The target is a MoaD/ThiS family protein from a Nitrososphaeria archaeon.

Target sequence: MQTVLINGSRSDTSSVFIGESLIRIEVRFYAYLREITGKHSESIILKEGSTIIDALKLIIDKYGEHMRRYILDDEGQIRNNITIAINAQRIDRARIEGYPLNDGDVLVIIPPTAGGIND

Starting binder: MEEDKEQEKKLKQFIIKMAEKQEDYKLLLVEVKIIGKGKFDIDMIFLLPNQEIVMIEMIVKKDDPKIEKRILDFINEKIEEVKKKQ

The predicted pose of the binder on its target:
């Protein structure tokens, strides 16, 4: 996971990083995502200019194979039955690639509920 | 318990079938879990025609004789709240 330093490249005890503006995104978890994460939601920090894909990669890197398989197909694409929403607005699948995030955005990852019995 | 899973399934299917009858919103997700001593914890996500999503959580007693009406009324109330903010 990439660490952002506010006060330049000095590596003393400060851990301060300088060089990039940051945004804070809230990610909300439903269904099996709550089981994987143990959380209803989580704030993540991204550099300004990050996209939905950047946020998803960070979440997948954090939670590992279970998260990856839940969100991505075998070819590494977002599964067709996953709905992505930003600030309570569904983002059309064709617009997800390169979709920019802003500070304070709320990202929701919604799987389908079809059947549910065999989950 | 197997009885709990049947009760969760029955309520989940009621919500799915109720939502299929609605023309002005679509159900994207429903989860029903029994918690504590005899309550359902219900999470629902609906999609409106303008692509807005409405996320609803409610907790109801399993033995409520009006549970289906209470759920439907709560859903309609929350969706109307979102529509009025548009």
């Amino acid at each position: 996971m990439q660490t952002v330093l506010i006060n330049g490249s000095r590596s003393d005890t400060s851990s301060v990083f300088i060089g990039e503006s940051l945004i804070r995104i809230e990610v909300r978890f439903y269904a099996y995502l709550r089981e994987i994460t143990g959380k209803h939601s989580e704030s993540i920090i991204l550099k300004e200019g990050s996209t939905i894909i950047d946020a998803l990669k960070l979440i997948i890197d954090k939670y590992g194979e279970h998260m990856r398989r839940y969100i991505l197909d075998d070819e590494g694409q977002i599964r067709n039955n996953i709905t992505i929403a930003i600030n309570a607005q569904r983002i059309d699948r064709a617009r997800i690639e390169g979709y920019p995030l802003n500070d304070g955005d709320v990202l929701v990852i919604i799987p389908p509920t079809a059947g549910g019995i065999n989950d | 318990m197997e009885e709990d899973k049947e009760q969760e399934k029955k309520l989940k299917q009621f919500i799915i079938k109720m939502a299929e009858k609605q023309e002005d919103y679509k159900l994207l997700l429903v989860e029903v879990k029994i918690i504590g001593k005899g309550k359902f914890d219900i999470d629902m996500i609906f999609l409106l025609p303008n692509q807005e999503i409405v996320m609803i959580e409610m907790i109801v007693k399993k033995d409520d004789p009006k549970i289906e009406k209470r759920i439907l009324d709560f859903i309609n109330e929350k969706i109307e709240e979102v529509k009025k903010k548009q």

Every structure and outcome here reflects how a prediction model sees the interface, and none is a laboratory measurement.

## Design 1: E52N, M55K

On the binder's third strand, Glu52 grazes target Ala88 and Gln89, while Met55 rests against target Tyr30 and Val108. Swapping both is predicted to be very harmful, so the starting binder remains the template, the best design so far. No reliable pose emerges. Lysine may be repelled by nearby target Arg28, though neither swap is tested alone.

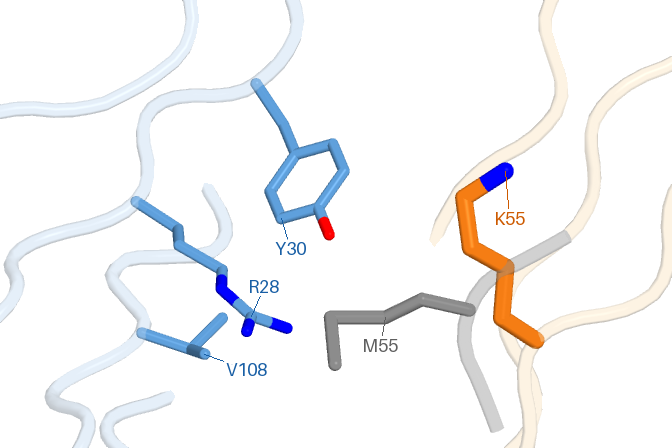
M55K beside target Arg28, Tyr30 and Val108, with the old side chain gray, the new one orange and target residues blue. Each close-up shows one of several predicted models, with close polar atoms joined by dashes; the description keeps to bonds found in a majority of the models.

## Design 2: K69Q

Lys69, in the binder's second helix, has no lasting contact with the target. The swap is predicted to be harmless but is not carried forward. Glutamine finds no partner either, which probably explains the indifference.

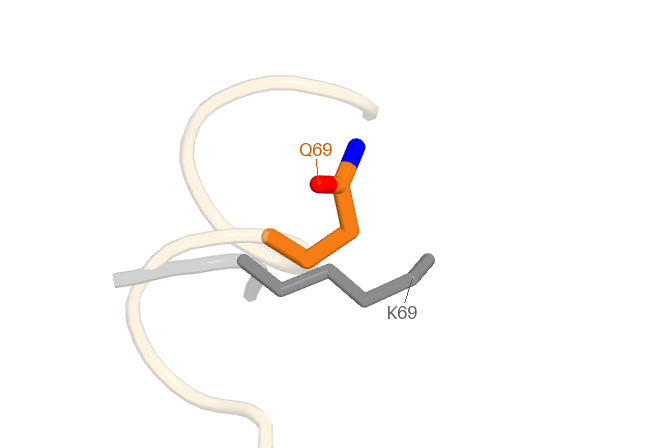
K69Q, with no target residue near enough to draw.

## Design 3: I45L

Ile45, on the binder's second strand, sits against target Tyr30 and Ile110. Leucine ranks far lower. It touches the same residues, while binder Ile53 trades packing against target Ala88 for Arg90 and binder Glu31 gains a salt bridge to target Arg34. These contacts do not readily explain so large a drop; isoleucine's strand-friendly branching may matter.

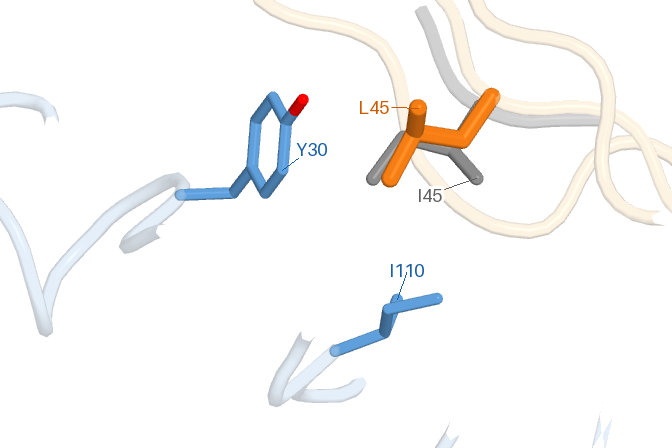
I45L against target Tyr30 and Ile110.

## Design 4: L29H, Q51W

Binder Leu29, on the first strand, contacts target Ile110 and Pro111. Binder Gln51, on the third, meets target Arg90 through backbone pairing, another hydrogen bond and packing. The calculation strongly disfavors these swaps and cannot place the binder with confidence. Histidine may be too polar for its patch, or tryptophan too bulky.

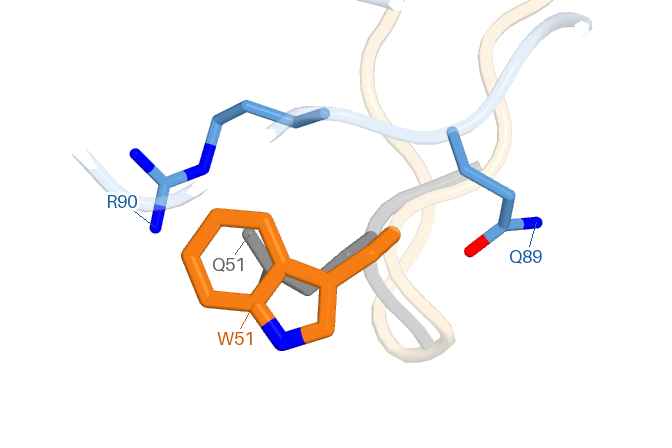
Q51W overlaid on the template's pose, near target Gln89 and Arg90.

## Design 5: K33E, L47I, E52W

Binder Lys33 forms a salt bridge with target Glu35, binder Leu47 leans on target Arg90, and binder Glu52 skims the target. The swaps are expected to hurt. The bridge disappears, Ile47 still meets Arg90, and Trp52 packs against target Ala88. The charge reversal is one plausible cause, but it is not isolated.

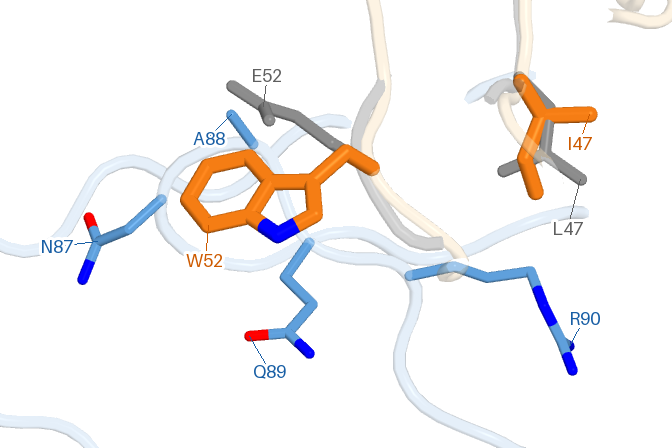
E52W and L47I near target Asn87, Ala88, Gln89 and Arg90.

## Design 6: I45G

This swap removes the binder side chain that contacts target Tyr30 and Ile110. The design ranks lower. Glycine keeps no steady contact, the pose shifts, and binder Met55 moves from target Val108 to Ile110. Lost hydrophobic packing is the likely cost, although it is unclear why leucine fares worse still.

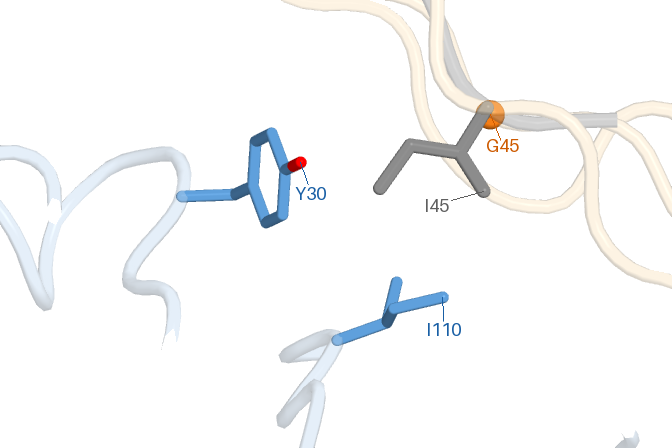
I45G beside target Tyr30 and Ile110.

## Design 7: E31K, E52D, I53K

Binder Glu31 hydrogen-bonds to the backbone of target Ala31. Next to the lightly engaged Glu52, binder Ile53 fills a patch of target Ala85, Ala88, Val108 and Ile110. The combination is predicted to be very harmful and yields no dependable pose. Burying lysine in that nonpolar patch is a likely contributor.

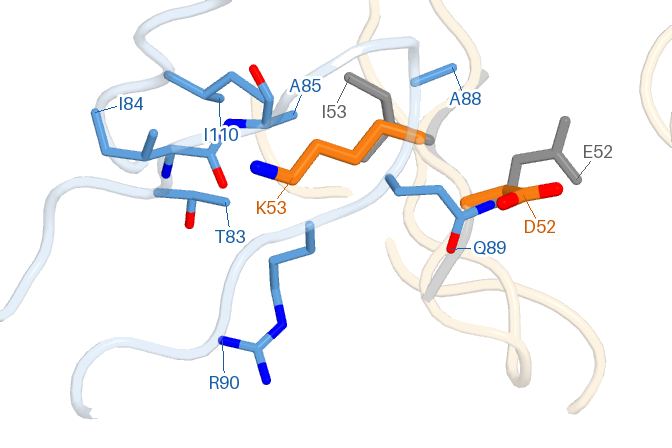
I53K and E52D overlaid on the template's pose, near target Ala85, Ala88, Gln89 and Ile110.

## Design 8: L47T

Leu47, on the binder's second strand, lies against target Arg90. Threonine is disfavored by the calculation. The contact fades and the binder shifts, suggesting that a short polar side chain cannot cover the nonpolar stretch of that arginine.

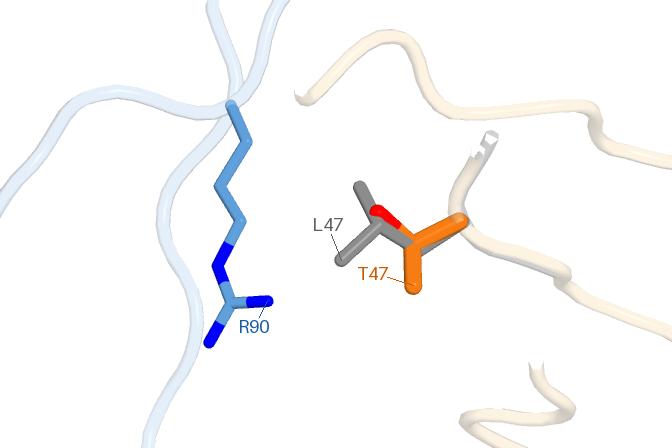
L47T beside target Arg90.

## Design 9: L28S

Leu28, on the binder's first strand, contacts target Ile110 and pairs its backbone with target Thr113. Serine is expected to hurt. It only brushes target Ile110, Thr113 and Ile117, and the backbone bond is gone. Leucine's bulk probably helps seat this strand.

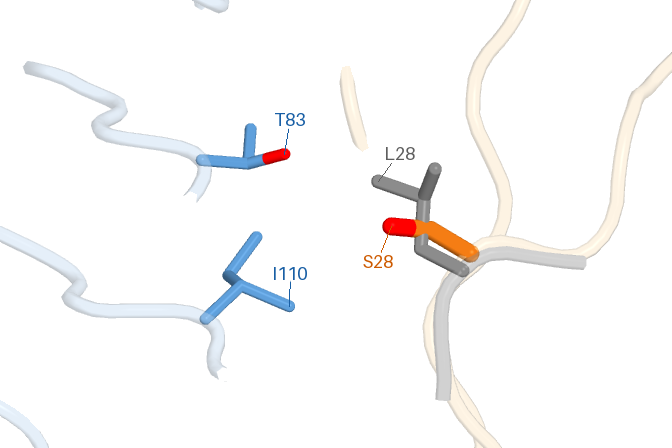
L28S near target Thr83 and Ile110.

## Design 10: K12R, D43E, L47I

Lys12, in the binder's first helix, grazes the target's tail around Gly115. Binder Asp43 forms a salt bridge with target Arg34, and binder Leu47 contacts target Arg90. The design ranks far lower, with no trustworthy pose. Each swap preserves charge or hydrophobicity, so shape or reach may be responsible.

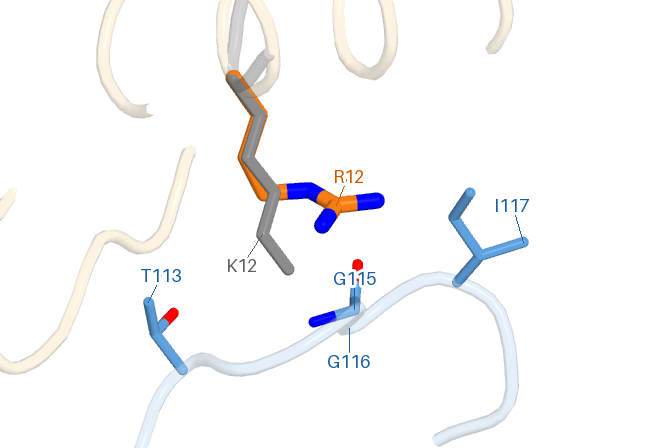
K12R overlaid on the template's pose, near target Thr113, Gly115, Gly116 and Ile117.

## Design 11: E52L

Binder Glu52 makes only glancing contact with target Ala88 and Gln89. Leucine is predicted to be harmful. It settles against Ala88, but the pose moves and binder Ile53 exchanges target Ala85 for Arg90. The added packing may pull its neighbor out of place.

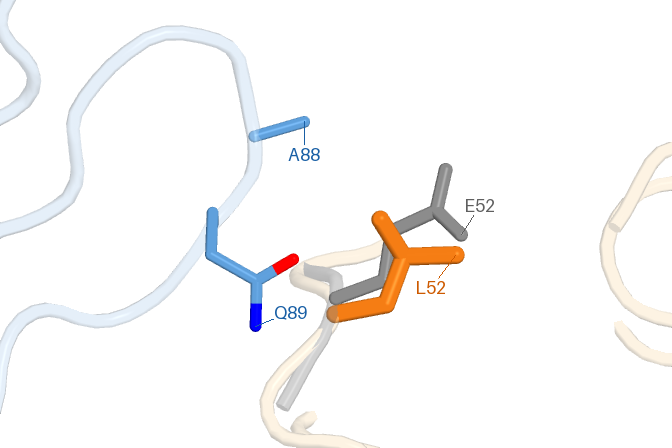
E52L beside target Ala88 and Gln89.

## Design 12: V30S, D43K, E52L

E52L returns with swaps at binder Val30, whose backbone bonds to target Thr113, and binder Asp43, the partner of target Arg34. The calculation strongly disfavors the set and leaves the pose uncertain. Lysine facing arginine plausibly adds repulsion to the cost of Leu52.

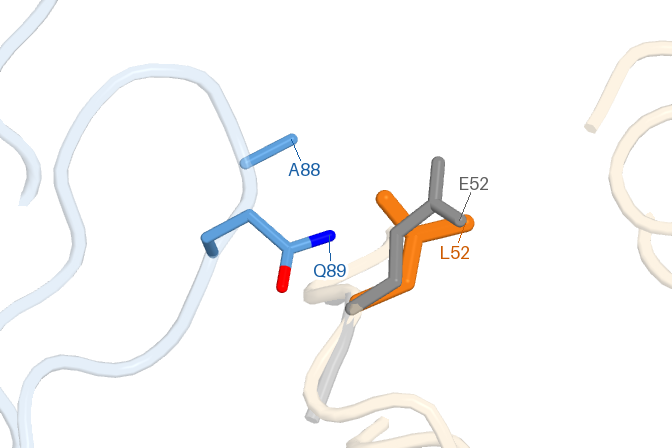
E52L overlaid on the template's pose, near target Ala88 and Gln89.

## Design 13: D41E, Q51N, I53V

Binder Asp41, on the second strand, has no steady partner. Binder Gln51 holds target Arg90, and binder Ile53 occupies the nonpolar patch. The swaps are predicted to be helpful, and all enter the template. Glu41 just reaches target Arg34 and His40, while Asn51 preserves the Arg90 contacts. Val53 keeps target Ala85 and Ala88 and gains Arg90, but leaves Val108 and Ile110. Longer reach at 41 or a closer fit of the third strand could explain the gain.

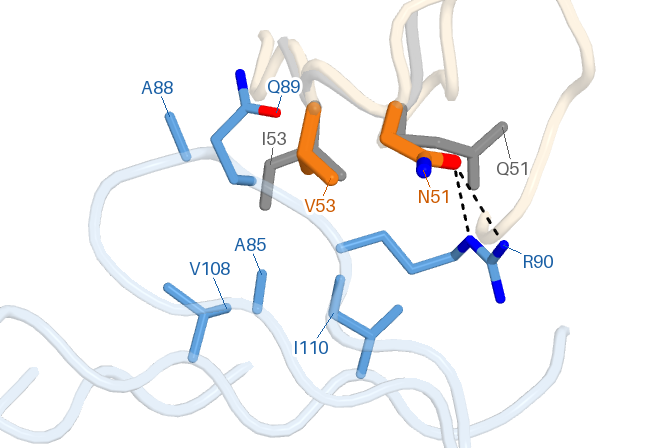
I53V and Q51N among target Ala85, Ala88, Arg90, Val108 and Ile110.

## Design 14: E31D, M55E

Binder Glu31 bonds to target Ala31 but sits near the like-charged target Glu35. Binder Met55 contacts target Tyr30 and Val108. This design ranks higher and becomes the template. Glu55 retains the packing and adds a salt bridge to target Arg28 and a hydrogen bond to Tyr30. Asp31 still touches Ala31, losing both the hydrogen bond and the approach to Glu35. Better charge matching at either site may be the reason.

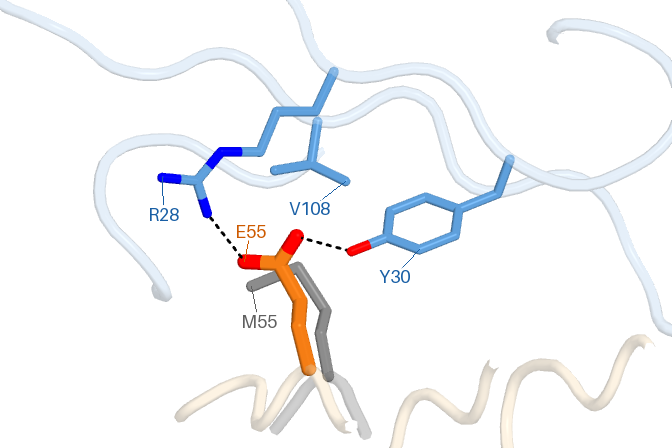
M55E beside target Arg28, Tyr30 and Val108.

## Design 15: L28Y, E41R, E55W

In this template, binder Leu28 contacts target Ile110, binder Glu41 bridges to target Arg34 and hydrogen-bonds to His40, and binder Glu55 pairs with target Arg28. The swaps are expected to hurt badly, and no convincing pose forms. Losing both acids while adding bulk probably spoils the fit to this basic surface.

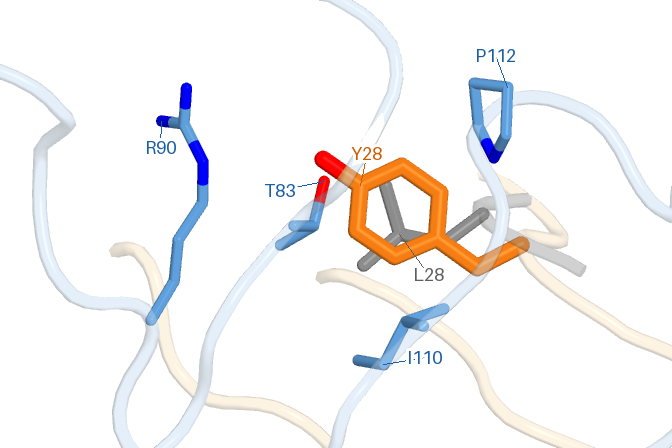
L28Y near target Thr83, Arg90, Ile110 and Pro112.

## Design 16: N51Q, E52S

Binder Asn51 engages target Arg90, while binder Glu52 brushes target Ala88 and Gln89. The pair is predicted to be harmless, and the template stays. Gln51 keeps the Arg90 contacts and Ser52 hydrogen-bonds to Gln89. Either amide seems to serve at 51, and the added bond brings no evident gain.

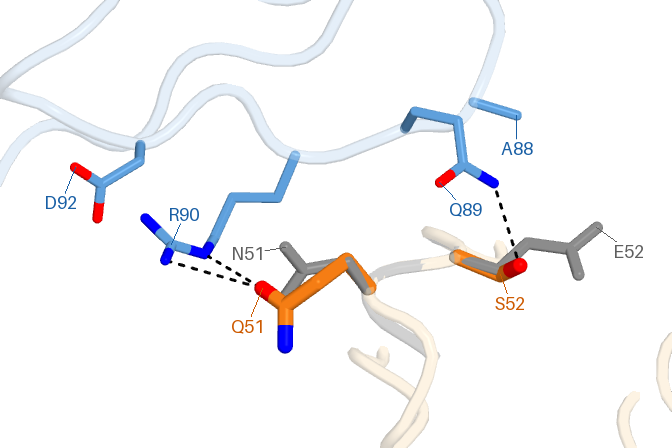
N51Q and E52S near target Ala88, Gln89, Arg90 and Asp92.

## Design 17: L28I, E52L, V53E

Binder Leu28 rests on target Ile110, binder Glu52 remains peripheral, and binder Val53 contacts target Ala85, Ala88 and Arg90. The design ranks far lower and cannot be placed reliably. As in design 7, a charge at 53 may be costly to bury, though E52L is already disfavored alone.

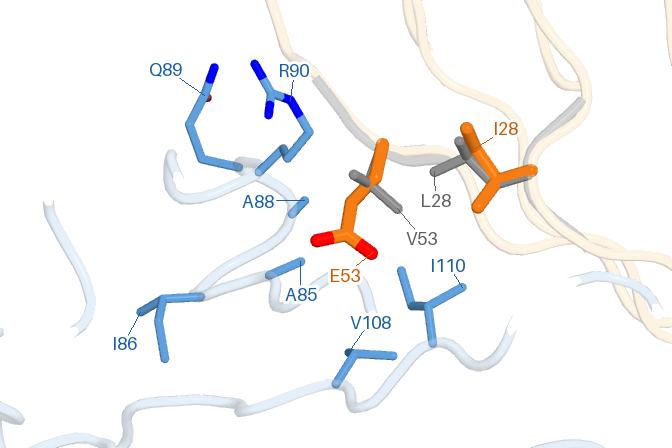
V53E and L28I overlaid on the template's pose, near target Ala85, Ala88, Arg90 and Ile110.

## Design 18: D43S

Binder Asp43 touches target Tyr30 and forms a salt bridge with target Arg34. Serine is favored by the calculation and joins the template. It keeps the Tyr30 contact and hydrogen-bonds to Arg34, while binder Glu57 now packs against Tyr30 and bridges to Arg34. A small neutral residue may let this other acid approach.

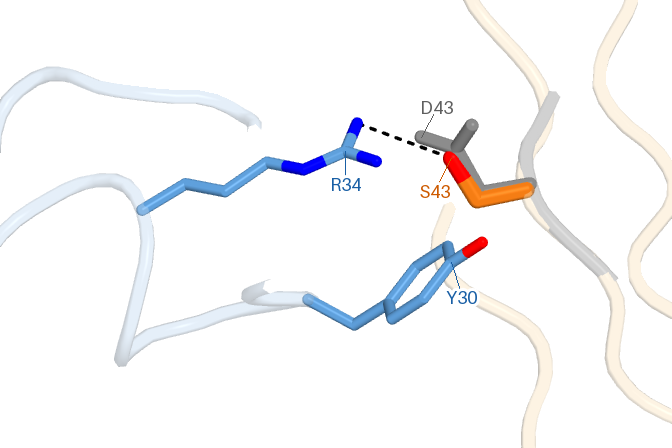
D43S beside target Tyr30 and Arg34.

## Design 19: N50D, E55K

Asn50, in a binder loop, grazes target Gln89, and binder Glu55 engages target Arg28, Tyr30 and Val108. The swaps are predicted to be very harmful, leaving no credible pose. Lysine would turn attraction to Arg28 into repulsion, consistent with design 1, although N50D may contribute.

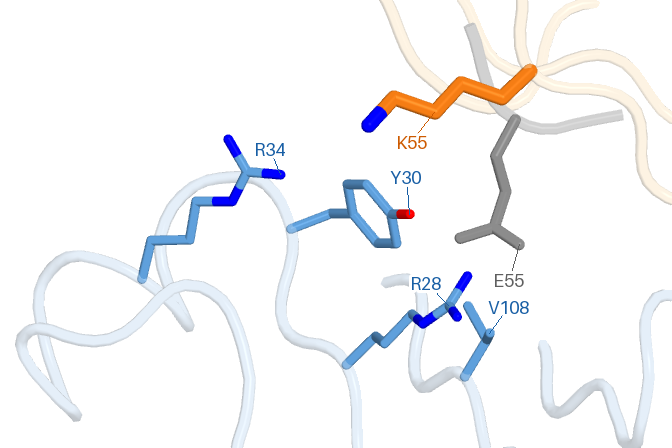
E55K near target Arg28, Tyr30, Arg34 and Val108.

## The final template

Design 18 is the best overall and ranks far higher than the start in the calculation. It carries E31D, D41E, D43S, Q51N, I53V and M55E.

Final binder: MEEDKEQEKKLKQFIIKMAEKQEDYKLLLVDVKIIGKGKFEISMIFLLPNNEVVEIEMIVKKDDPKIEKRILDFINEKIEEVKKKQ

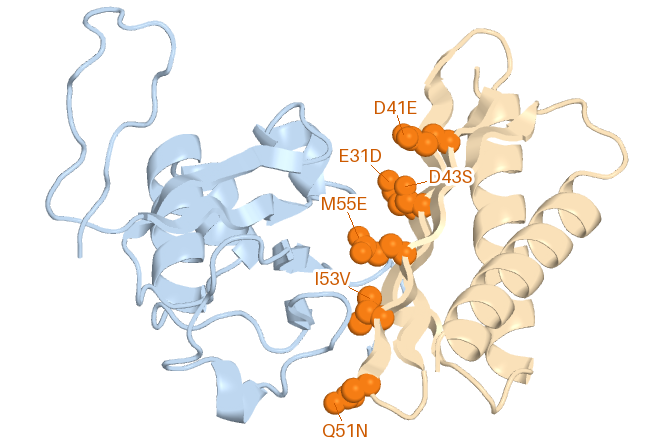
The final complex, with the target pale blue, the binder pale orange and side chains that differ from the start as orange spheres.

## What this target wants

The predictions favor a sheet with a hydrophobic center. Binder Leu28, Leu29 and Ile45 cover target Ile110 and its surroundings, Leu47 meets target Arg90, and valine or isoleucine at 53 covers target Ala85 and Ala88. Backbone bonds from binder positions 30, 51 and 53 hold the strands against the target, with an amide side chain suiting 51.

Beside that center, they favor binder glutamates at 55, facing target Arg28, and at 41 and 57, facing target Arg34, with a small polar serine at 43. The shorter Asp31 may help keep the binder's charge away from target Glu35.

Single swaps argue against small polar residues at binder positions 28 and 47, leucine or glycine at 45, and leucine at 52. Combined swaps suggest, less certainly, avoiding any charge at 53 and positive charge at 41, 43 or 55.